# Side-chain changes in a minibinder designed against LptC

Target, the LPS export ABC transporter periplasmic protein LptC from a Deltaproteobacteria bacterium (possibly one domain): MSEASLPPEGPADLVLQEVAFARLADGQISSRGTAEQLTYRRSAGRLLASQAALRLPPRPGSGLAPLGLLYLSAPRVEAETTARRGEGSQGVRLDSERGDRARTERVTYDGSRELVTSESALAAQGPGYRVRSRGFVARADGSEVQLVGGVAGRISGGGR

Starting binder, 90 residues: GIITHGTLFVGKLRDPDSDPDDPDWLDAVVVFPDDPDDPVDIVNLKRLVDPENRESNLALFNRLRDGGARLIYQDDDIRVYLATDELLDQ

Structure prediction before any mutation:
Amino acid sequence: MSEASLPPEGPADLVLQEVAFARLADGQISSRGTAEQLTYRRSAGRLLASQAALRLPPRPGSGLAPLGLLYLSAPRVEAETTARRGEGSQGVRLDSERGDRARTERVTYDGSRELVTSESALAAQGPGYRVRSRGFVARADGSEVQLVGGVAGRISGGGR
Amino acid sequence: GIITHGTLFVGKLRDPDSDPDDPDWLDAVVVFPDDPDDPVDIVNLKRLVDPENRESNLALFNRLRDGGARLIYQDDDIRVYLATDELLDQ
Repeated sequence: MSEASLPPEGPADLVLQEVAFARLADGQISSRGTAEQLTYRRSAGRLLASQAALRLPPRPGSGLAPLGLLYLSAPRVEAETTARRGEGSQGVRLDSERGDRARTERVTYDGSRELVTSESALAAQGPGYRVRSRGFVARADGSEVQLVGGVAGRISGGGR
Repeated sequence: GIITHGTLFVGKLRDPDSDPDDPDWLDAVVVFPDDPDDPVDIVNLKRLVDPENRESNLALFNRLRDGGARLIYQDDDIRVYLATDELLDQ
């Protein structure tokens, strides 16, 4: 049965294919991305993107600025239309222009608290470091990152 | 002008009048303003042209710049506009 091989997420009020998107701040594009599909469910107040990818340029003064341009992706992203909350799942990836890489199964964004969190295992590495943890709590602007549970890693002072 | 804060999505919407076995796809713009009272002027989309994504954005920008987009759906959260070659030729 075709339904069994590709079960529906449920009825949607709007479905777009071959999606490109841009975030605007002060009338200027602040970030942009793509997705294979975007679905909108009015009754749930939710947007769902498949195969989402986002390019996030560095914001001067943020804790993420030293990493340069960030590339984020996930097979599945859900966002609430009225609240600044979202979730990436099924394998979230971050790669930076500087050469950082981070991988986890699921990440939650809570815009009211400006937090990015995960209870899934994190593997991250970059110039001078390699770490793993059972999860993390981070400020969305990158000013603070707390690795949670089972933390293991190595930090080299630029020489290793 | 266009919205000052929010998200724009551009993609293909299935034309409900087309053959279900061989559907036509329409260019659609979904506008999700942070402030629902923010006025939207979809015709003035020059700000969406970005050299880093120029080829895909430029094609859409040129189609929408010269015409209008027809509002086909609105609720408290989003507005959906349909852009067609007829609207872009106005």

The site centers on the target strand residues from Leu14 to Ala25. The binder's first strand pairs with this stretch through backbone hydrogen bonds from Gly6, Leu8, Val10 and Lys12. Binder Phe9 lies against target Val19, Phe21, Leu38 and Leu47, while acidic binder residues meet target Arg23, Arg32 and Arg42. All structures and outcomes below come from prediction, not measurement.

Changes always refer to the binder, and each variant is built on and compared with the best design so far.

## A28H, F32T, R47A and N53H

With A28H, F32T, R47A and N53H, predicted affinity decreases sharply. No reliable complex emerges, so the new contacts are unknown. Binder Phe32, in the second strand, had rested against target Leu47 and Thr81. Threonine offers much less nonpolar surface, a possible cause among the four changes.

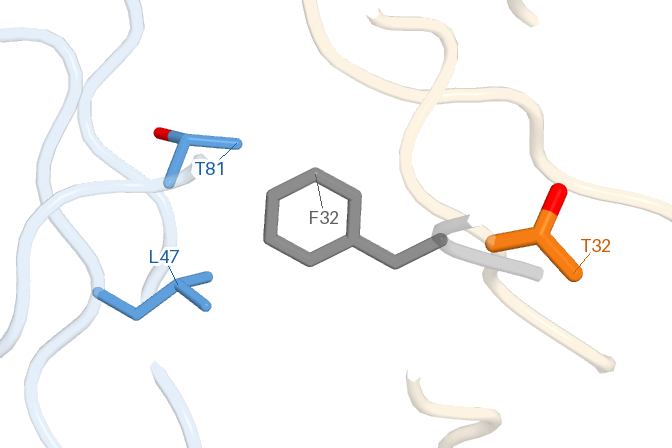
F32T near target Leu47 and Thr81, with the old side chain gray, the new one orange and target residues blue. Only one of the repeated predictions is pictured each time, with dashes for its possible hydrogen bonds; the description keeps to bonds found in a majority of the models.

## V10L and L48F

V10L and L48F leave predicted affinity about the same and are not kept. Binder Leu10 retains the backbone bond to target Ala20, which needs no particular side chain. Loop position 48 trades target Ile29 for Ala20, Phe21 and Ala22, while binder Gly6 loses its bond to target Arg23.

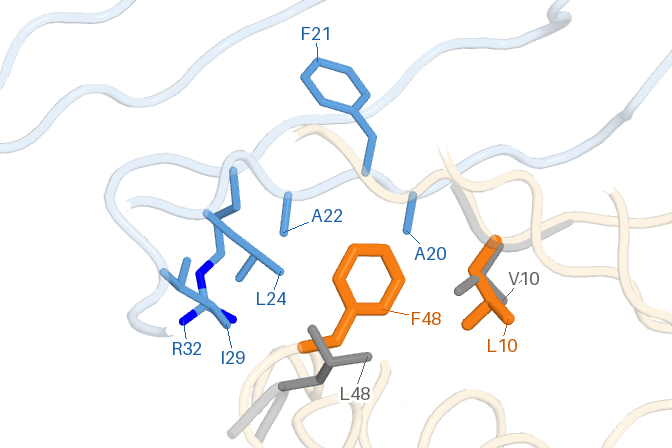
L48F and V10L with target Ala20, Phe21, Ala22 and Ile29.

## L8R, V10S, D50P and N53K

The calculation strongly disfavors L8R, V10S, D50P and N53K, giving no dependable binding arrangement. Binder Leu8 had touched target Leu24, and Asp50 had formed a salt bridge with target Arg32. Making the pairing strand more polar, or replacing an acid with proline and adding lysine near that arginine, could be responsible.

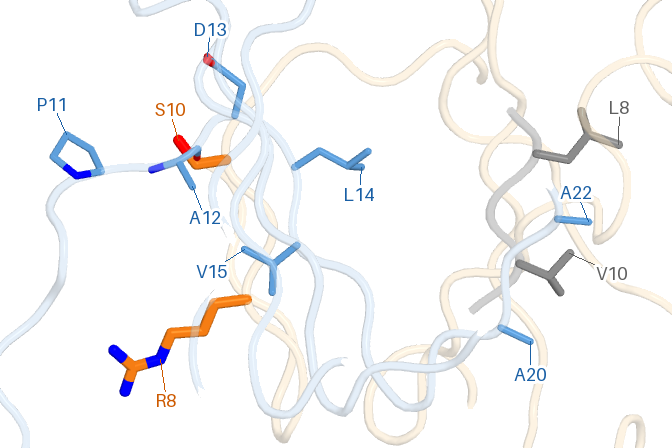
L8R and V10S, overlaid on the earlier design's placement, with target residues including Ala20 and Ala22.

## F9Y, V10L, D50S and D75E

The modelled interaction is essentially unchanged by F9Y, V10L, D50S and D75E, which are set aside. Binder Tyr9 reaches the same four target residues as phenylalanine, suggesting that either ring fits. Binder Glu75 preserves the salt bridge to target Arg42 but loses Tyr40. Serine at position 50 gives up the bridge to target Arg32, which appears dispensable here.

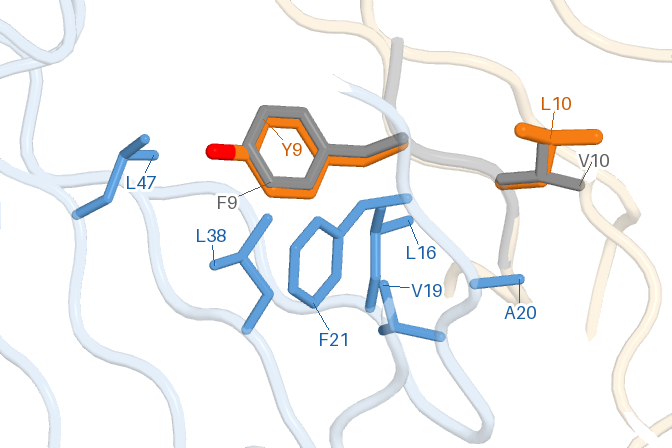
F9Y and V10L with target Val19, Ala20, Phe21, Leu38 and Leu47.

## I2N, F32I, L48I and R54M

Predicted affinity increases with I2N, F32I, L48I and R54M, and all four are carried forward. Binder Ile48 adds target Leu24 to the Ile29 contact, and helix residue Met54 reaches target Ala20, where arginine had no stable partner. Binder Ile32 keeps the contacts of phenylalanine, while Asn2 makes none. Binder Arg14 also pairs with the backbone of target Val15. Added nonpolar contact and longer strand pairing may both contribute.

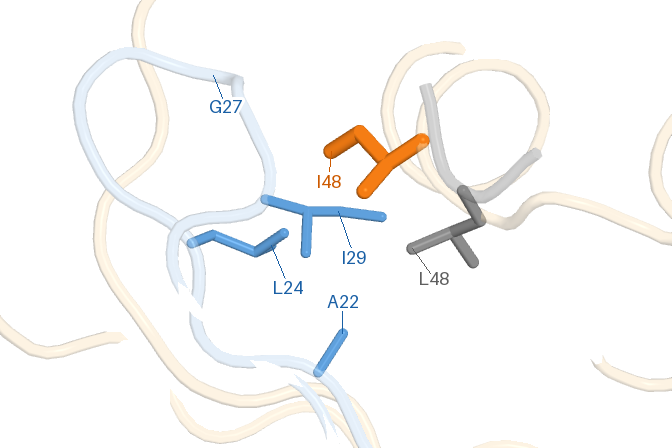
L48I with target Ala22, Leu24, Gly27 and Ile29.

## G6E, F9K, K12E and I32V

Together, G6E, F9K, K12E and I32V are expected to reduce affinity greatly. The model finds no convincing complex. Lysine replaces the binder ring that covered the target's hydrophobic patch, and Glu12 puts an acid where lysine touched target Glu18. Either could be costly, as could a side chain at binder Gly6, which bonded to target Arg23 and Leu24.

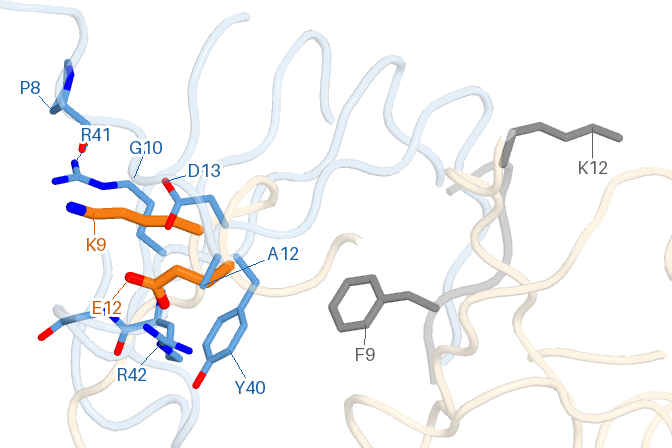
F9K and K12E, overlaid on the earlier design's placement, with target residues including Asp13, Tyr40 and Arg42.

## W25H, I32T, D77A and I78L

The modelled interface deteriorates severely with W25H, I32T, D77A and I78L. The binder moves, and all four positions lose their target partners: Gln17 for position 25, Leu47 and Thr81 for 32, Thr81 for 77, and Tyr40 for 78. The loss of contact beside the pairing strand probably matters, though no single change is isolated.

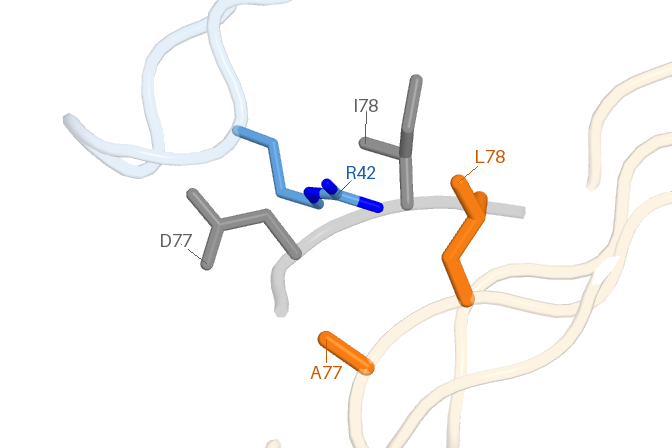
I78L and D77A near target Arg42, with the old binder superposed on the new placement.

## I48L, N57P, Y73V and D77S

I48L, N57P, Y73V and D77S make the modelled interaction weaker. The binder shifts, and none of the new residues holds a lasting contact. Valine is much shorter than binder Tyr73, which spanned target Leu14, Tyr40 and Arg42. Proline may also strain the helix at position 57.

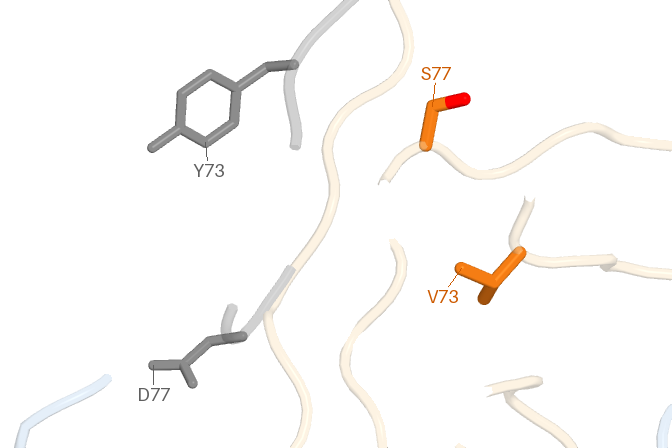
Y73V and D77S, with the old binder superposed on the new placement and no target residue near enough to show.

## L13F and N53S

The calculation is indifferent to L13F and N53S, and neither is retained. Binder Phe13 touches target Leu14 and Leu16 just as leucine did, suggesting room for either hydrophobic side chain. Loop position 53 only grazes target Arg32 before and after.

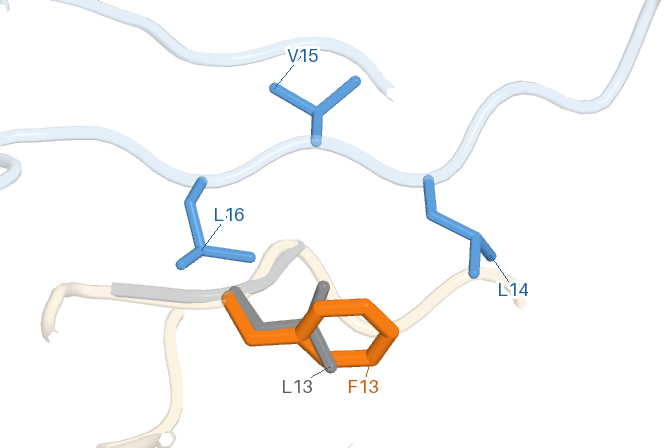
L13F with target Leu14, Val15 and Leu16.

## H5F, T7L, I32Y and D34W

A large decrease in predicted affinity follows H5F, T7L, I32Y and D34W. In a shifted complex, binder Phe5 and Leu7 lie against target Arg23, but the hydrogen bonds from His5 to target Asp26 and from Thr7 to Arg23 are gone. So is the salt bridge from binder Asp34 to Arg23. Nonpolar groups seem poorly suited to this charged region, and a new bond from binder Tyr32 to the target Thr81 backbone does not compensate.

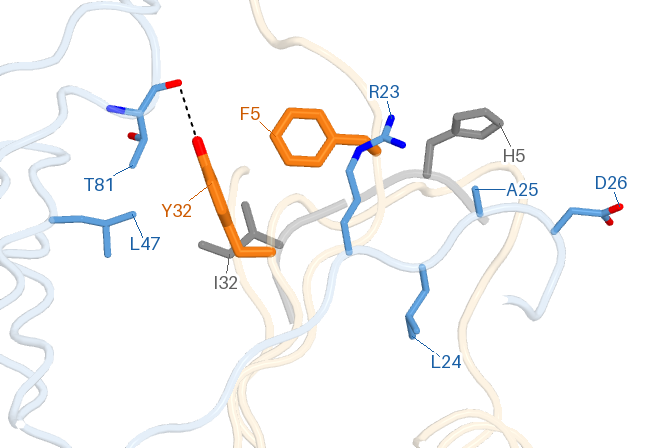
H5F and I32Y with target Arg23, Asp26, Leu47 and Thr81.

## D27N, D38N, I48S and L87D

Predicted affinity holds steady with D27N, D38N, I48S and L87D, which are not adopted. The binder repositions, and Ser48 exchanges nonpolar contact with target Leu24 and Ile29 for hydrogen bonds to Gly27 and Gln28, perhaps an even trade. The other three positions have no consistent target partner.

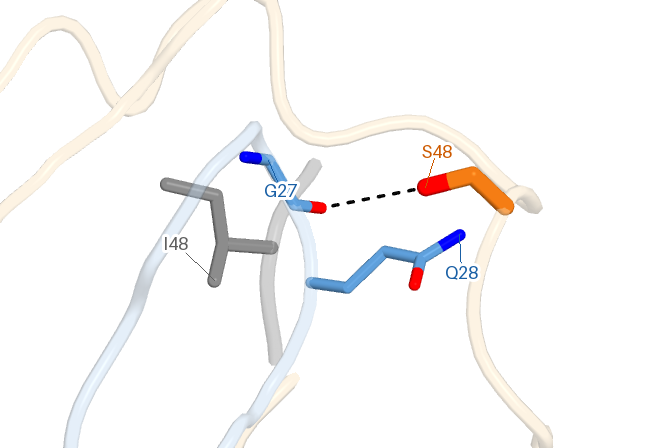
I48S near target Gly27 and Gln28, with the old binder superposed on the new placement.

## G6V, G11K, D75Q and I78A

G6V, G11K, D75Q and I78A are heavily disfavored by the calculation. No trustworthy complex is obtained. Both binder glycines sit in the pairing strand, where side chains might crowd the target. Binder Asp75 and Ile78 had both contacted target Tyr40, offering another possible cause.

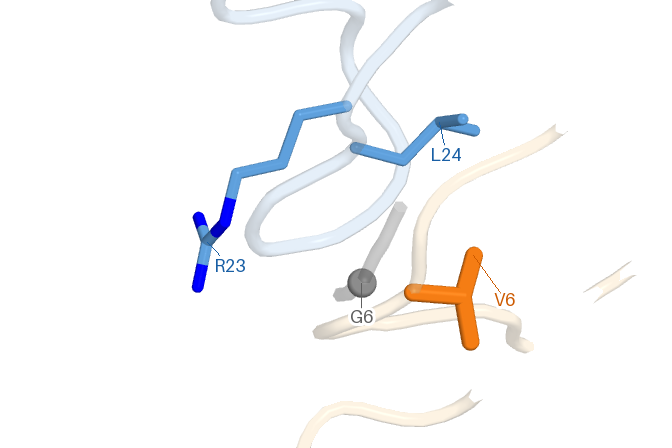
G6V with target Arg23 and Leu24.

## G11Q and W25M

With G11Q and W25M, the modelled interaction gets much weaker. The binder's placement becomes uncertain. Its Gly11 had lightly touched target Leu16 through Val19, and its Trp25 had rested against target Gln17. Glutamine may not fit, or methionine may poorly replace the broad ring.

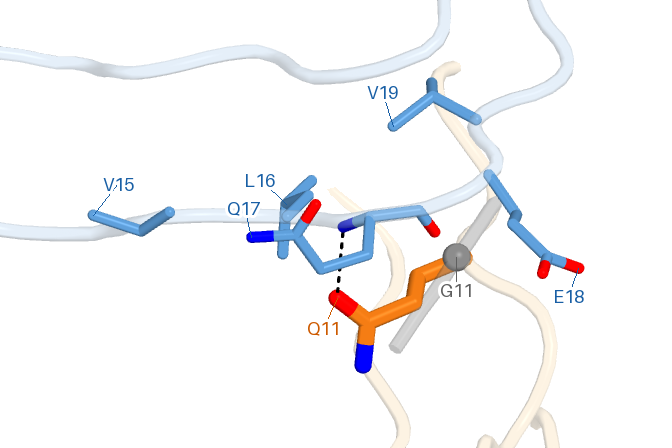
G11Q with target Val15 through Val19.

## D38Q and N62Y

D38Q and N62Y are expected to enhance affinity, and both are kept. Binder loop residue Gln38 merely brushes target Arg42, and helix residue Tyr62 has no stable target contact, so direct contacts explain little. The binder settles differently: its Ile32 and Val40 gain target Tyr40 and its Ile42 gains target Leu14, while its Tyr73 loses Leu14 and Arg42.

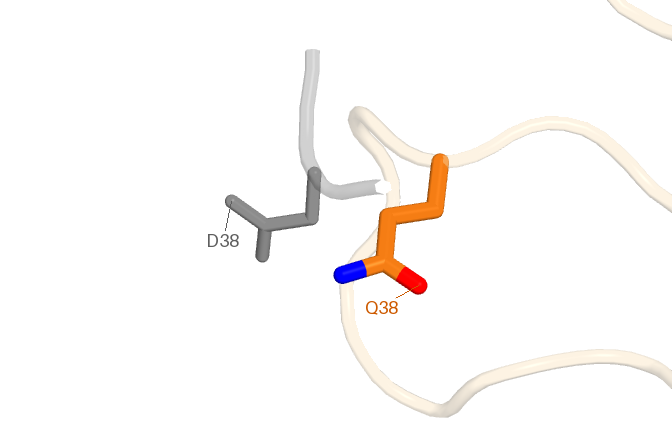
D38Q, with the old binder superposed on the new placement and no target residue within drawing range.

## H5N and L60K

The pair H5N and L60K is disfavored by the calculation. Binder Asn5 keeps histidine's contact with target Ala25 and bonds to the Asp26 backbone, while helix position 60 remains without a partner. The complex shifts, separating binder Ile32 and Val40 from target Tyr40. Lysine might disturb the binder's helix, but the contacts do not establish this.

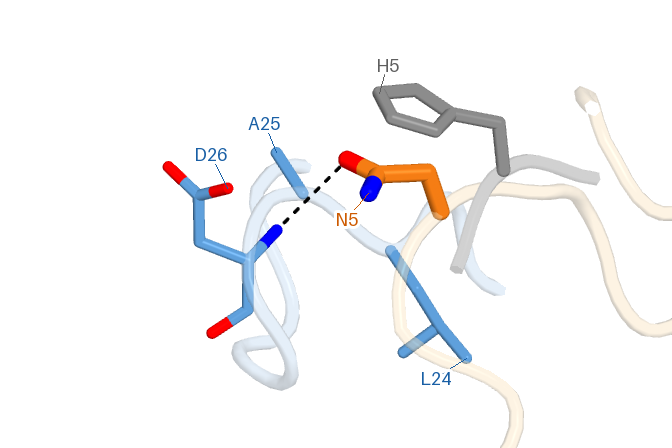
H5N with target Leu24, Ala25 and Asp26.

## H5N, V29M, I78V and E86D

The modelled interface improves with H5N, V29M, I78V and E86D, which are all carried forward. Binder Asn5 again bonds to the target Asp26 backbone, and Val78 lightly touches target Ala12. Binder Met29 and Asp86 make no persistent contact, leaving the gain largely unexplained. Since H5N appears with opposite outcomes, the accompanying changes probably make the difference.

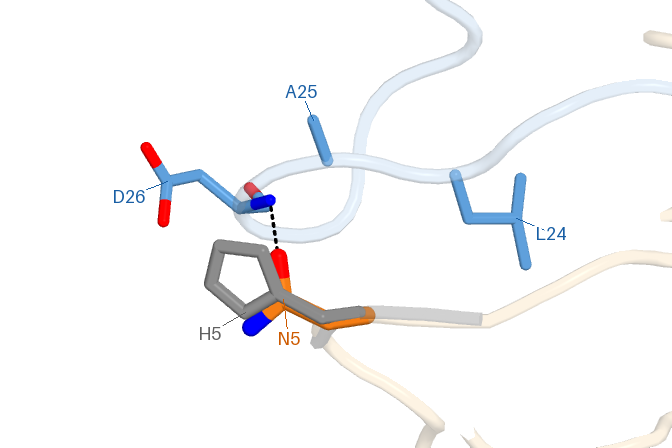
H5N beside target Leu24, Ala25 and Asp26.

## K12I, I32M, Q38H and E55D

Predicted affinity decreases steeply with K12I, I32M, Q38H and E55D, and the binder shifts. Its Ile12 keeps the backbone bond to target Gln17 but offers no positive charge to Glu18. Its His38 loses a backbone bond to target Arg42, and the shorter Asp55 loses glutamate's salt bridge to target Arg32. These polar losses may outweigh the contact that binder Met32 adds with target Leu47.

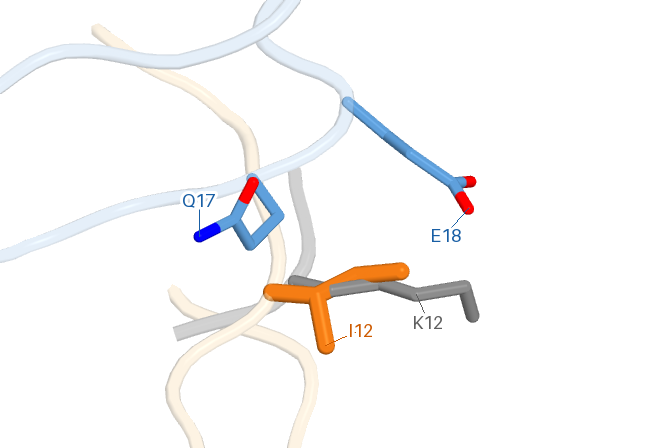
K12I with target Gln17 and Glu18.

## The final design and what the target favors

The best design carries I2N, H5N, V29M, F32I, D38Q, L48I, R54M, N62Y, I78V and E86D. Its interface is modelled with confidence, and its predicted affinity is far above that of the start.

Final binder: GNITNGTLFVGKLRDPDSDPDDPDWLDAMVVIPDDPDQPVDIVNLKRIVDPENMESNLALFYRLRDGGARLIYQDDDVRVYLATDDLLDQ

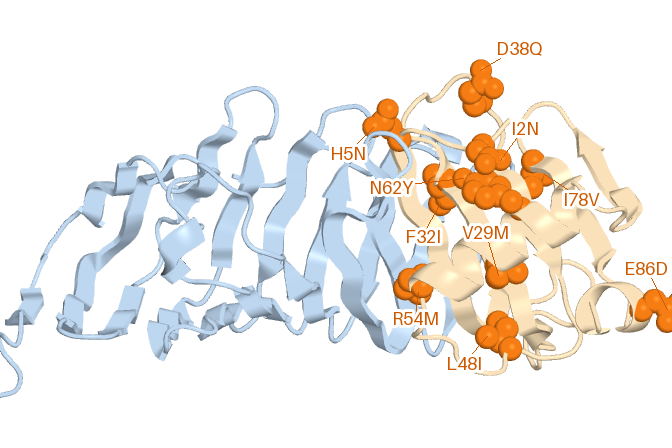
The final complex, with the target pale blue, the binder pale orange and changed side chains as orange spheres.

The predictions favor a binder strand, spanning roughly positions 4 to 14, paired with the target backbone from Val15 to Gly27. They favor an aromatic ring at binder position 9, a hydrophobic residue at 13 for target Leu14 and Leu16, and tryptophan at 25 over target Val15 and Gln17. Nonpolar Ile32, Met54 and Leu58 of the binder cover target Tyr40, Ala20 to Ala22, and Leu24, respectively. Around these, binder Asp34, Glu55 and Asp77 pair with target Arg23, Arg32 and Arg42, and binder Lys12 sits by target Glu18.

The calculations argue against replacing binder Gly6 or Gly11, placing a charge at position 8 or 9, putting threonine at 32, or swapping polar partners of target Arg23 and Asp26 for nonpolar ones. Binder positions 10 and 48 appear more tolerant. Because the changes came in groups, each single-position preference remains an inference.